Mutating a minibinder against ribosomal protein uL16

The target is large ribosomal subunit protein uL16.

Target sequence: MLMPKRVKYRKQQRGHNRGMAHRGNTVAFGEYGLMAIEATWMTSRQIEAARRAISHHVKRGGKIWIRIFPDKPVTAKPAETRMGSGKGAVDHYVAVIKPGRILFELAGVRPEIAHEALERAAQKLPIKCKIVAREDLEGAA

Starting binder sequence: EETEAEKMIRYLFFMIPEENPNSPIYQRVEAEYERLKAAGMDPEDIYTALQRLKDRLRDEEQQ

Here is the predicted structure of the unmutated complex.
């Protein structure tokens, strides 16, 4: 028998989308990253659209990291509109994004290609973003 | 303890039904994942291969 995964949620006393990102705010894996400048609840579809934009631009030439994951479910309807067994069904998922959060990283392509790919990804997103380079690459230059 | 590559693989499978719940892509990508794991491939390389497979299969669905 497979052991079930612990699914105990951490107690959350504050669910507001405030402040700056404390984690994932620097480029850690790639050479360039796309950083959020604004806060949002970014949908799973927005994340995938942005990923596809990067992938299509770099084709097989680069390596892509996704640094954000849409763990937060959003329901479609209030429960009072359901009959019988239904509670509010999950409509979609979002990632809670704070300013400064790295969204995607990219490596293995020329700088001009990386910049264009990340710009195309930003066009799929509901917030303004900024392209940043990994700090050690900036220092090496 | 979940590596970034393992997390990306998990969300790859999460995204497949989000885009098209009726697509057979999930089973095909899952079969490839099991094959690559059995071959001992590194998780970062597995993710890259699976993402490319998913994208090819989605392009085929749209034709």

All structures and binding effects here are computed predictions, not measurements.

The first mutant combines Met8Ile and Arg52Val, and is predicted to bind far less tightly than the starting design. Originally, Met8 in binder helix 1 rests against target Trp65, Ile66 and Phe69, while Arg52 in helix 3 hydrogen-bonds to the backbone of target Arg60. The mutant cannot be placed reliably, so either change could be responsible. The starting sequence remains the working design.

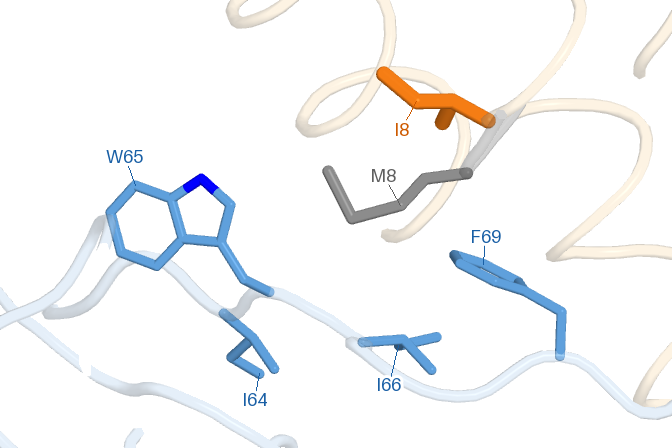
Met8Ile is overlaid on the earlier pose near target Trp65, Ile66 and Phe69, with the old side chain gray, the new one orange and target residues blue. These views use one predicted model apiece and draw its polar contacts as dashes; a bond that most other predictions lack is treated as absent in the text.

The Glu19Tyr form is expected to perform worse than the working design. Glu19, in helix 1, forms a salt bridge with target Arg52 but sits near the like charge of target Glu48. Tyrosine would remove both attraction and repulsion while adding bulk. Its placement is uncertain, and Glu19 stays.

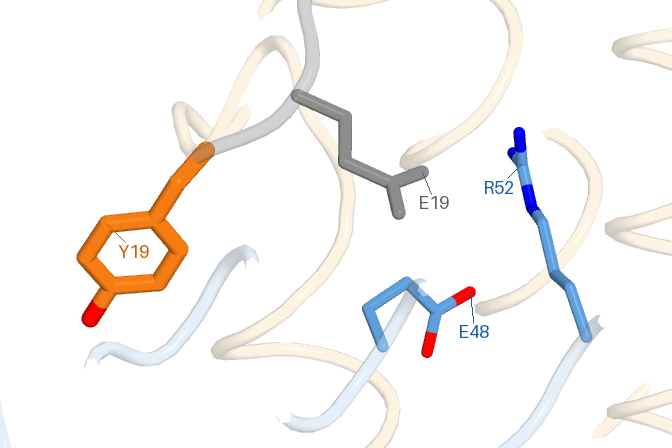
Glu19Tyr is overlaid on the earlier pose beside target Glu48 and Arg52.

The variant with Tyr11Met and Glu44Leu is predicted to engage the target more strongly. In helix 1, Tyr11 touches target Phe69, Pro70 and Asp71, hydrogen-bonding to the last, whereas Met11 touches only Pro70. In helix 3, position 44 trades a salt bridge with target Lys63 for packing against target Phe29. Binder Met8 also reaches Phe29, and binder Tyr47 meets target Trp65. Better coverage of these aromatic rings may explain the gain, though neither mutation is isolated. Both enter the working design.

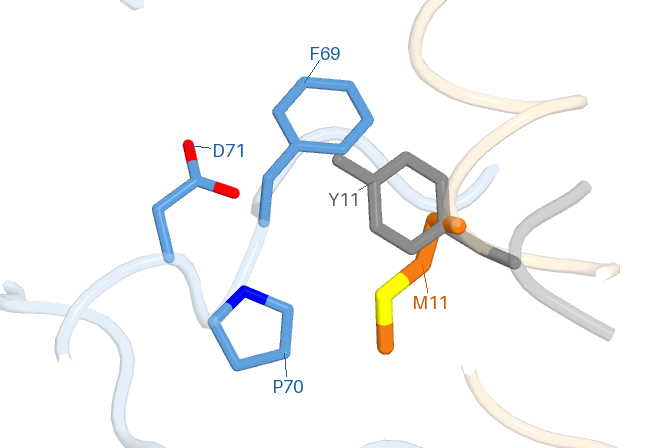
Tyr11Met is shown with target Phe69, Pro70 and Asp71.

Lys7Arg, when placed in the working design, shifts predicted binding favorably and is kept. Both side chains lie against target Phe69 from helix 1, so the contacts reveal no clear cause. Arginine's flat guanidinium group may suit the ring better.

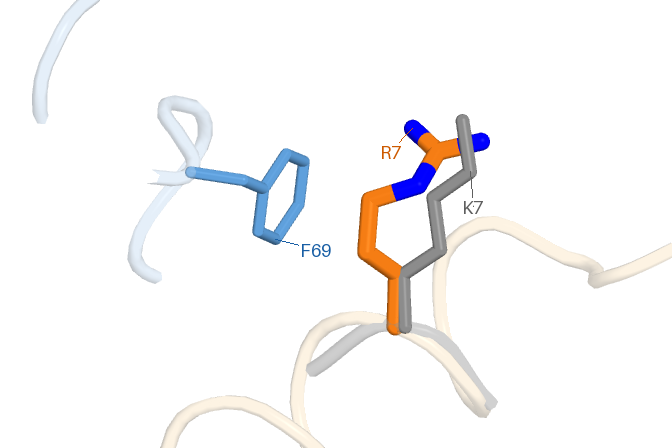
Lys7Arg is shown beside target Phe69.

Following Tyr47Asp, the binder is expected to bind far less tightly. Tyr47 extends from helix 3 onto target Trp65, and a short, charged aspartate is probably a poor partner for that broad ring. No dependable bound structure emerges, and tyrosine stays.

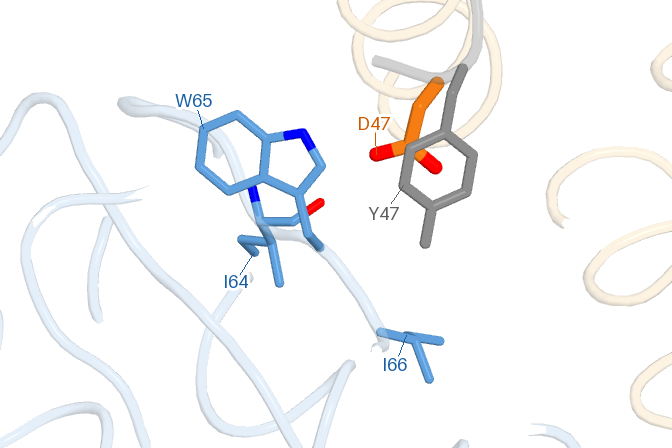
Tyr47Asp is overlaid on the earlier pose near target Ile64, Trp65 and Ile66.

The form carrying Phe14Lys and Glu19Leu, both in helix 1, performs better in the predictions. Lys14 preserves phenylalanine's contact with target Tyr93 and adds a hydrogen bond to the backbone of target Pro70. Leu19 nestles against target Ser44, Arg45 and Glu48, without glutamate's repulsion from Glu48. Nearby, binder Glu18 gains packing and a backbone hydrogen bond at target Tyr93, and binder Met15 exchanges target Glu48 for Pro70. Charge relief and new hydrogen bonds may both help, and the pair is carried forward.

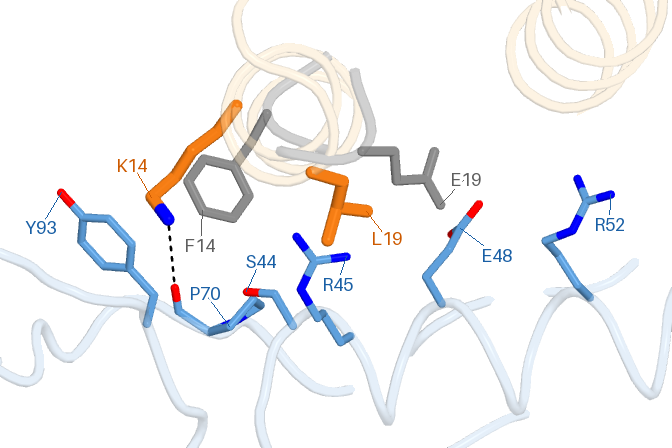
Phe14Lys and Glu19Leu are shown with target Ser44, Arg45, Glu48, Pro70 and Tyr93.

The Phe13Leu variant is computed to engage the target more strongly and becomes the working design. Neither residue at this helix 1 position touches the target consistently, and a salt bridge from binder Asp59 to target Arg52 disappears. The contacts do not explain the improvement.

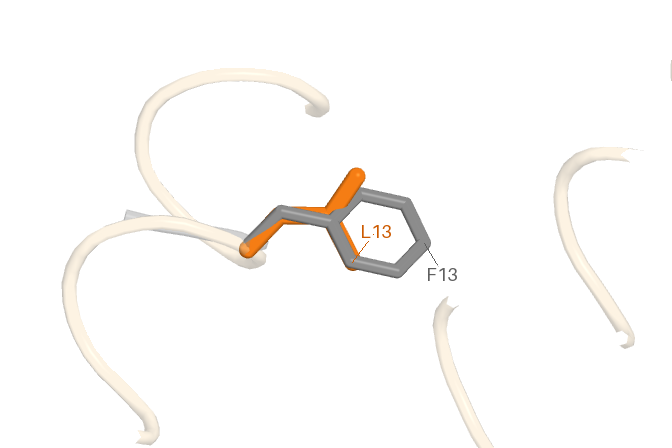
Phe13Leu is shown with no target residue close enough to draw.

Adding Pro43Phe and Lys54Tyr to helix 3 shifts predicted binding sharply for the worse. Phe43 reaches target Phe69, where proline has no lasting contact, but Tyr54 gives up lysine's salt bridge with target Glu48 and finds no new partner. Binder Glu18 and Gln51 also lose their packing against target Tyr93 and Arg51, respectively. These losses seem to outweigh the new aromatic contact, and neither mutation is kept.

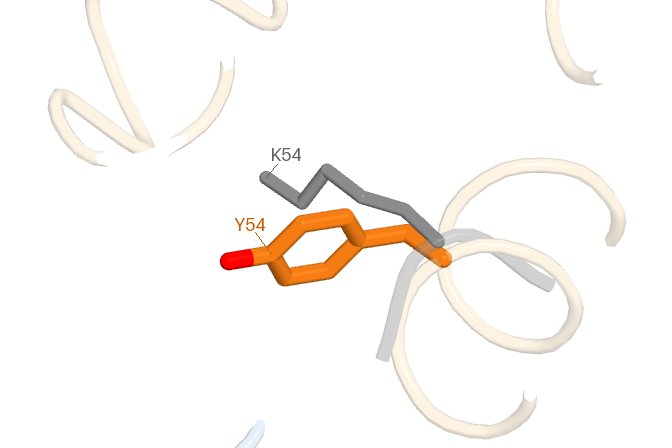
Lys54Tyr is shown with the old binder overlaid on the new pose and no target residue within drawing range.

With Leu19Tyr and Gln51Ile, the binder is predicted to hold the target far less tightly. In the working design, Leu19 lies against target Ser44, Arg45 and Glu48, and Gln51 in helix 3 against target Arg51. The mutant has no reliable placement and is dropped. Tyrosine at binder position 19 has now fared poorly twice, suggesting that the ring fits badly, although Ile51 may contribute here.

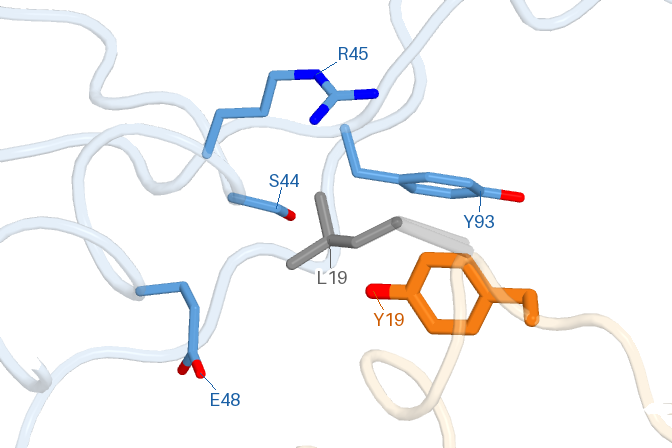
Leu19Tyr is overlaid on the earlier pose near target Ser44, Arg45, Glu48 and Tyr93.

The Leu44Val form is modelled as performing worse than the working design. Both residues touch target Phe29, but the shorter, beta-branched valine may cover the ring less well, and it is generally less suited to a helix. Leucine stays.

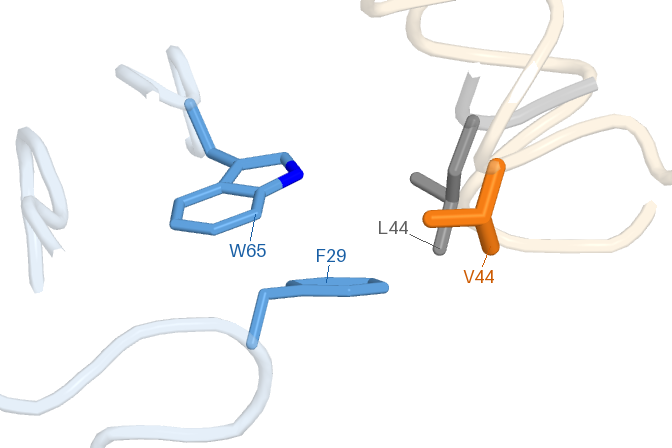
Leu44Val is shown with target Phe29 and Trp65.

The variant pairing Glu4Ala with Gln51Leu is expected to engage the target much less strongly. Glu4, in helix 1, lies against target Phe29, Arg67 and Phe69 and forms a salt bridge with Arg67, while alanine only grazes Phe29. Binder Arg7 also loses a salt bridge that it makes with target Asp71 in the working design. Leu51 retains glutamine's packing against target Arg51, which points toward position 4 without proving it responsible. Both mutations are discarded.

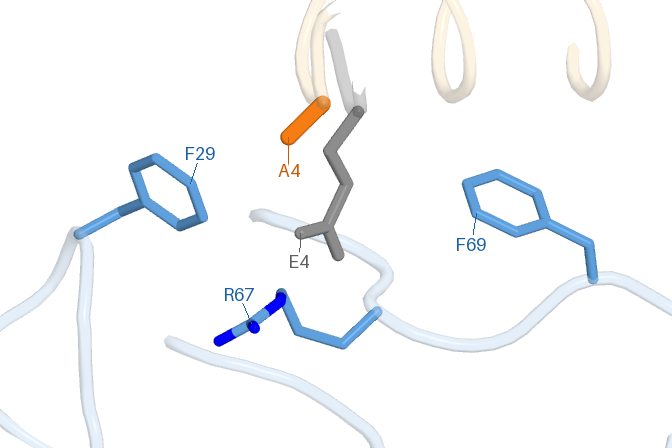
Glu4Ala is shown with target Phe29, Arg67 and Phe69.

Placing Arg7Val in the working design greatly weakens predicted binding. Arginine both leans on target Phe69 and pairs with target Asp71, whereas valine maintains neither contact. Binder Met11 also leaves target Pro70, and binder Arg52 loses its hydrogen bond to the backbone of target Gly62. Length and positive charge appear valuable here, so Arg7 stays.

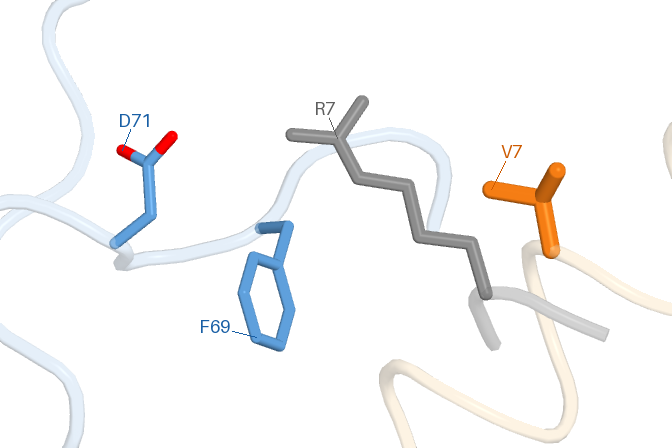
Arg7Val is shown with target Phe69 and Asp71.

Following Tyr47Asn and Gln62Glu, both in helix 3, the binder is predicted to bind far less tightly. Tyr47 by now both covers target Trp65 and hydrogen-bonds to the backbone of target Ile66, while binder Gln62 has no regular partner. The mutant's bound arrangement is uncertain, but the earlier aspartate result makes loss of the tyrosine the likelier cause. The working design is unchanged.

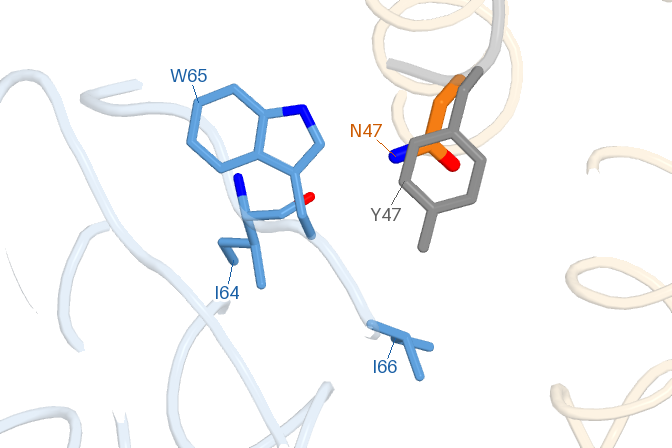
Tyr47Asn is overlaid on the earlier pose near target Ile64, Trp65 and Ile66.

The Leu44His form performs far worse in the predictions and is set aside. Instead of meeting target Phe29, histidine contacts target Lys63 and Trp65, hydrogen-bonding to the latter. Meanwhile, binder Met8 loses target Phe29, and binder Tyr47 loses its hold on target Trp65 and Ile66. The new hydrogen bond apparently cannot repay the disruption around it.

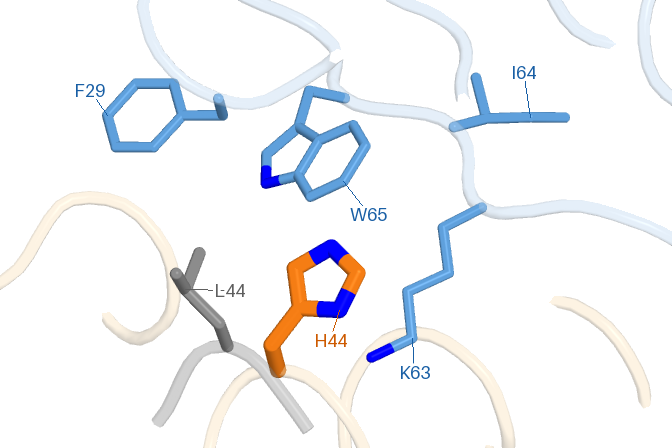
Leu44His is shown with target Phe29, Lys63, Ile64 and Trp65.

The Met8Phe variant is computed to engage the target much less strongly. Methionine spans target Phe29, Trp65 and Phe69, but phenylalanine touches only Phe69, and the binder sits differently. A flexible chain probably fits among these rings better than a rigid one, a reading also consistent with the mutant containing Met8Ile. Methionine stays.

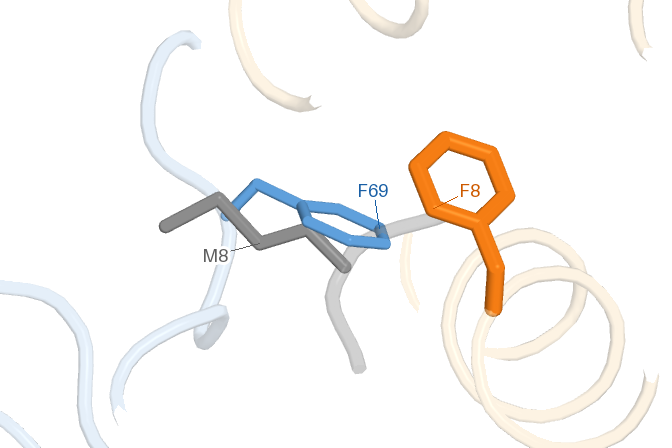
Met8Phe is shown near target Phe69, with the old binder overlaid on the new pose.

Met11Arg, when placed in the working design, causes a large unfavorable shift in predicted binding. Met11 at this stage touches target Phe69 and Pro70. Arginine keeps Phe69 and forms a salt bridge with target Asp71, but binder Arg7 loses both of those partners, and binder Lys14 leaves target Tyr93. The neighboring arginines may compete for the same site, and the mutation is dropped.

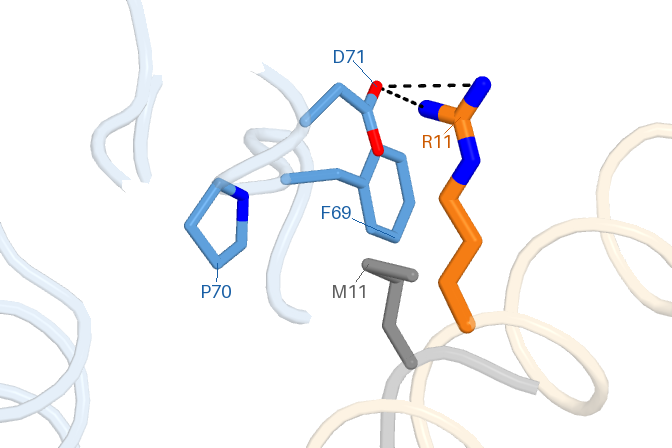
Met11Arg is shown with target Phe69, Pro70 and Asp71.

The best design overall carries Lys7Arg, Tyr11Met, Phe13Leu, Phe14Lys, Glu19Leu and Glu44Leu, and is predicted to bind far better than the starting design.

Final binder sequence: EETEAERMIRMLLKMIPELNPNSPIYQRVEAEYERLKAAGMDPLDIYTALQRLKDRLRDEEQQ

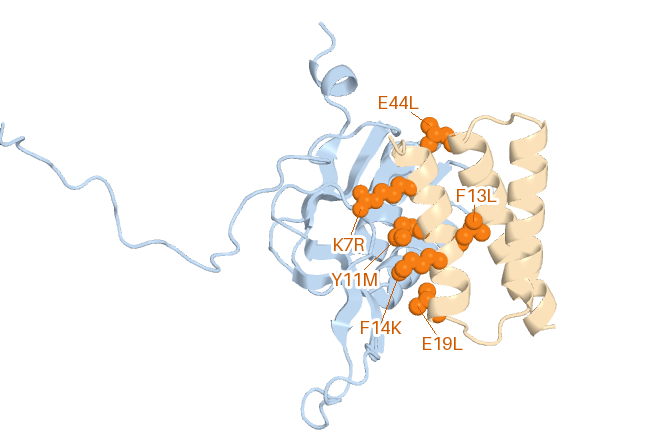
The final complex is shown with the target pale blue, the binder pale orange and the mutated side chains as orange spheres.

Against this target, the predictions favor a binder whose helices 1 and 3 cover the aromatic surface of target Phe29, Trp65 and Phe69. Single mutations support flexible methionines at binder positions 8 and 11, leucine at 44, tyrosine at 47, and an arginine at 7 that can also reach target Asp71. Leucine is preferred to phenylalanine at 13 for reasons that remain unclear.

Paired mutations give less certain support to binder Glu4 opposite target Arg67, binder Lys54 and the uncharged Leu19 near target Glu48, and binder Lys14 at the backbone of target Pro70. The predictions disfavor short side chains at binder positions 7 and 47, bulky rings at 8 and 19, valine or histidine at 44, and arginine at 11. They also warn against gaining a new contact at the expense of those its neighbors already make.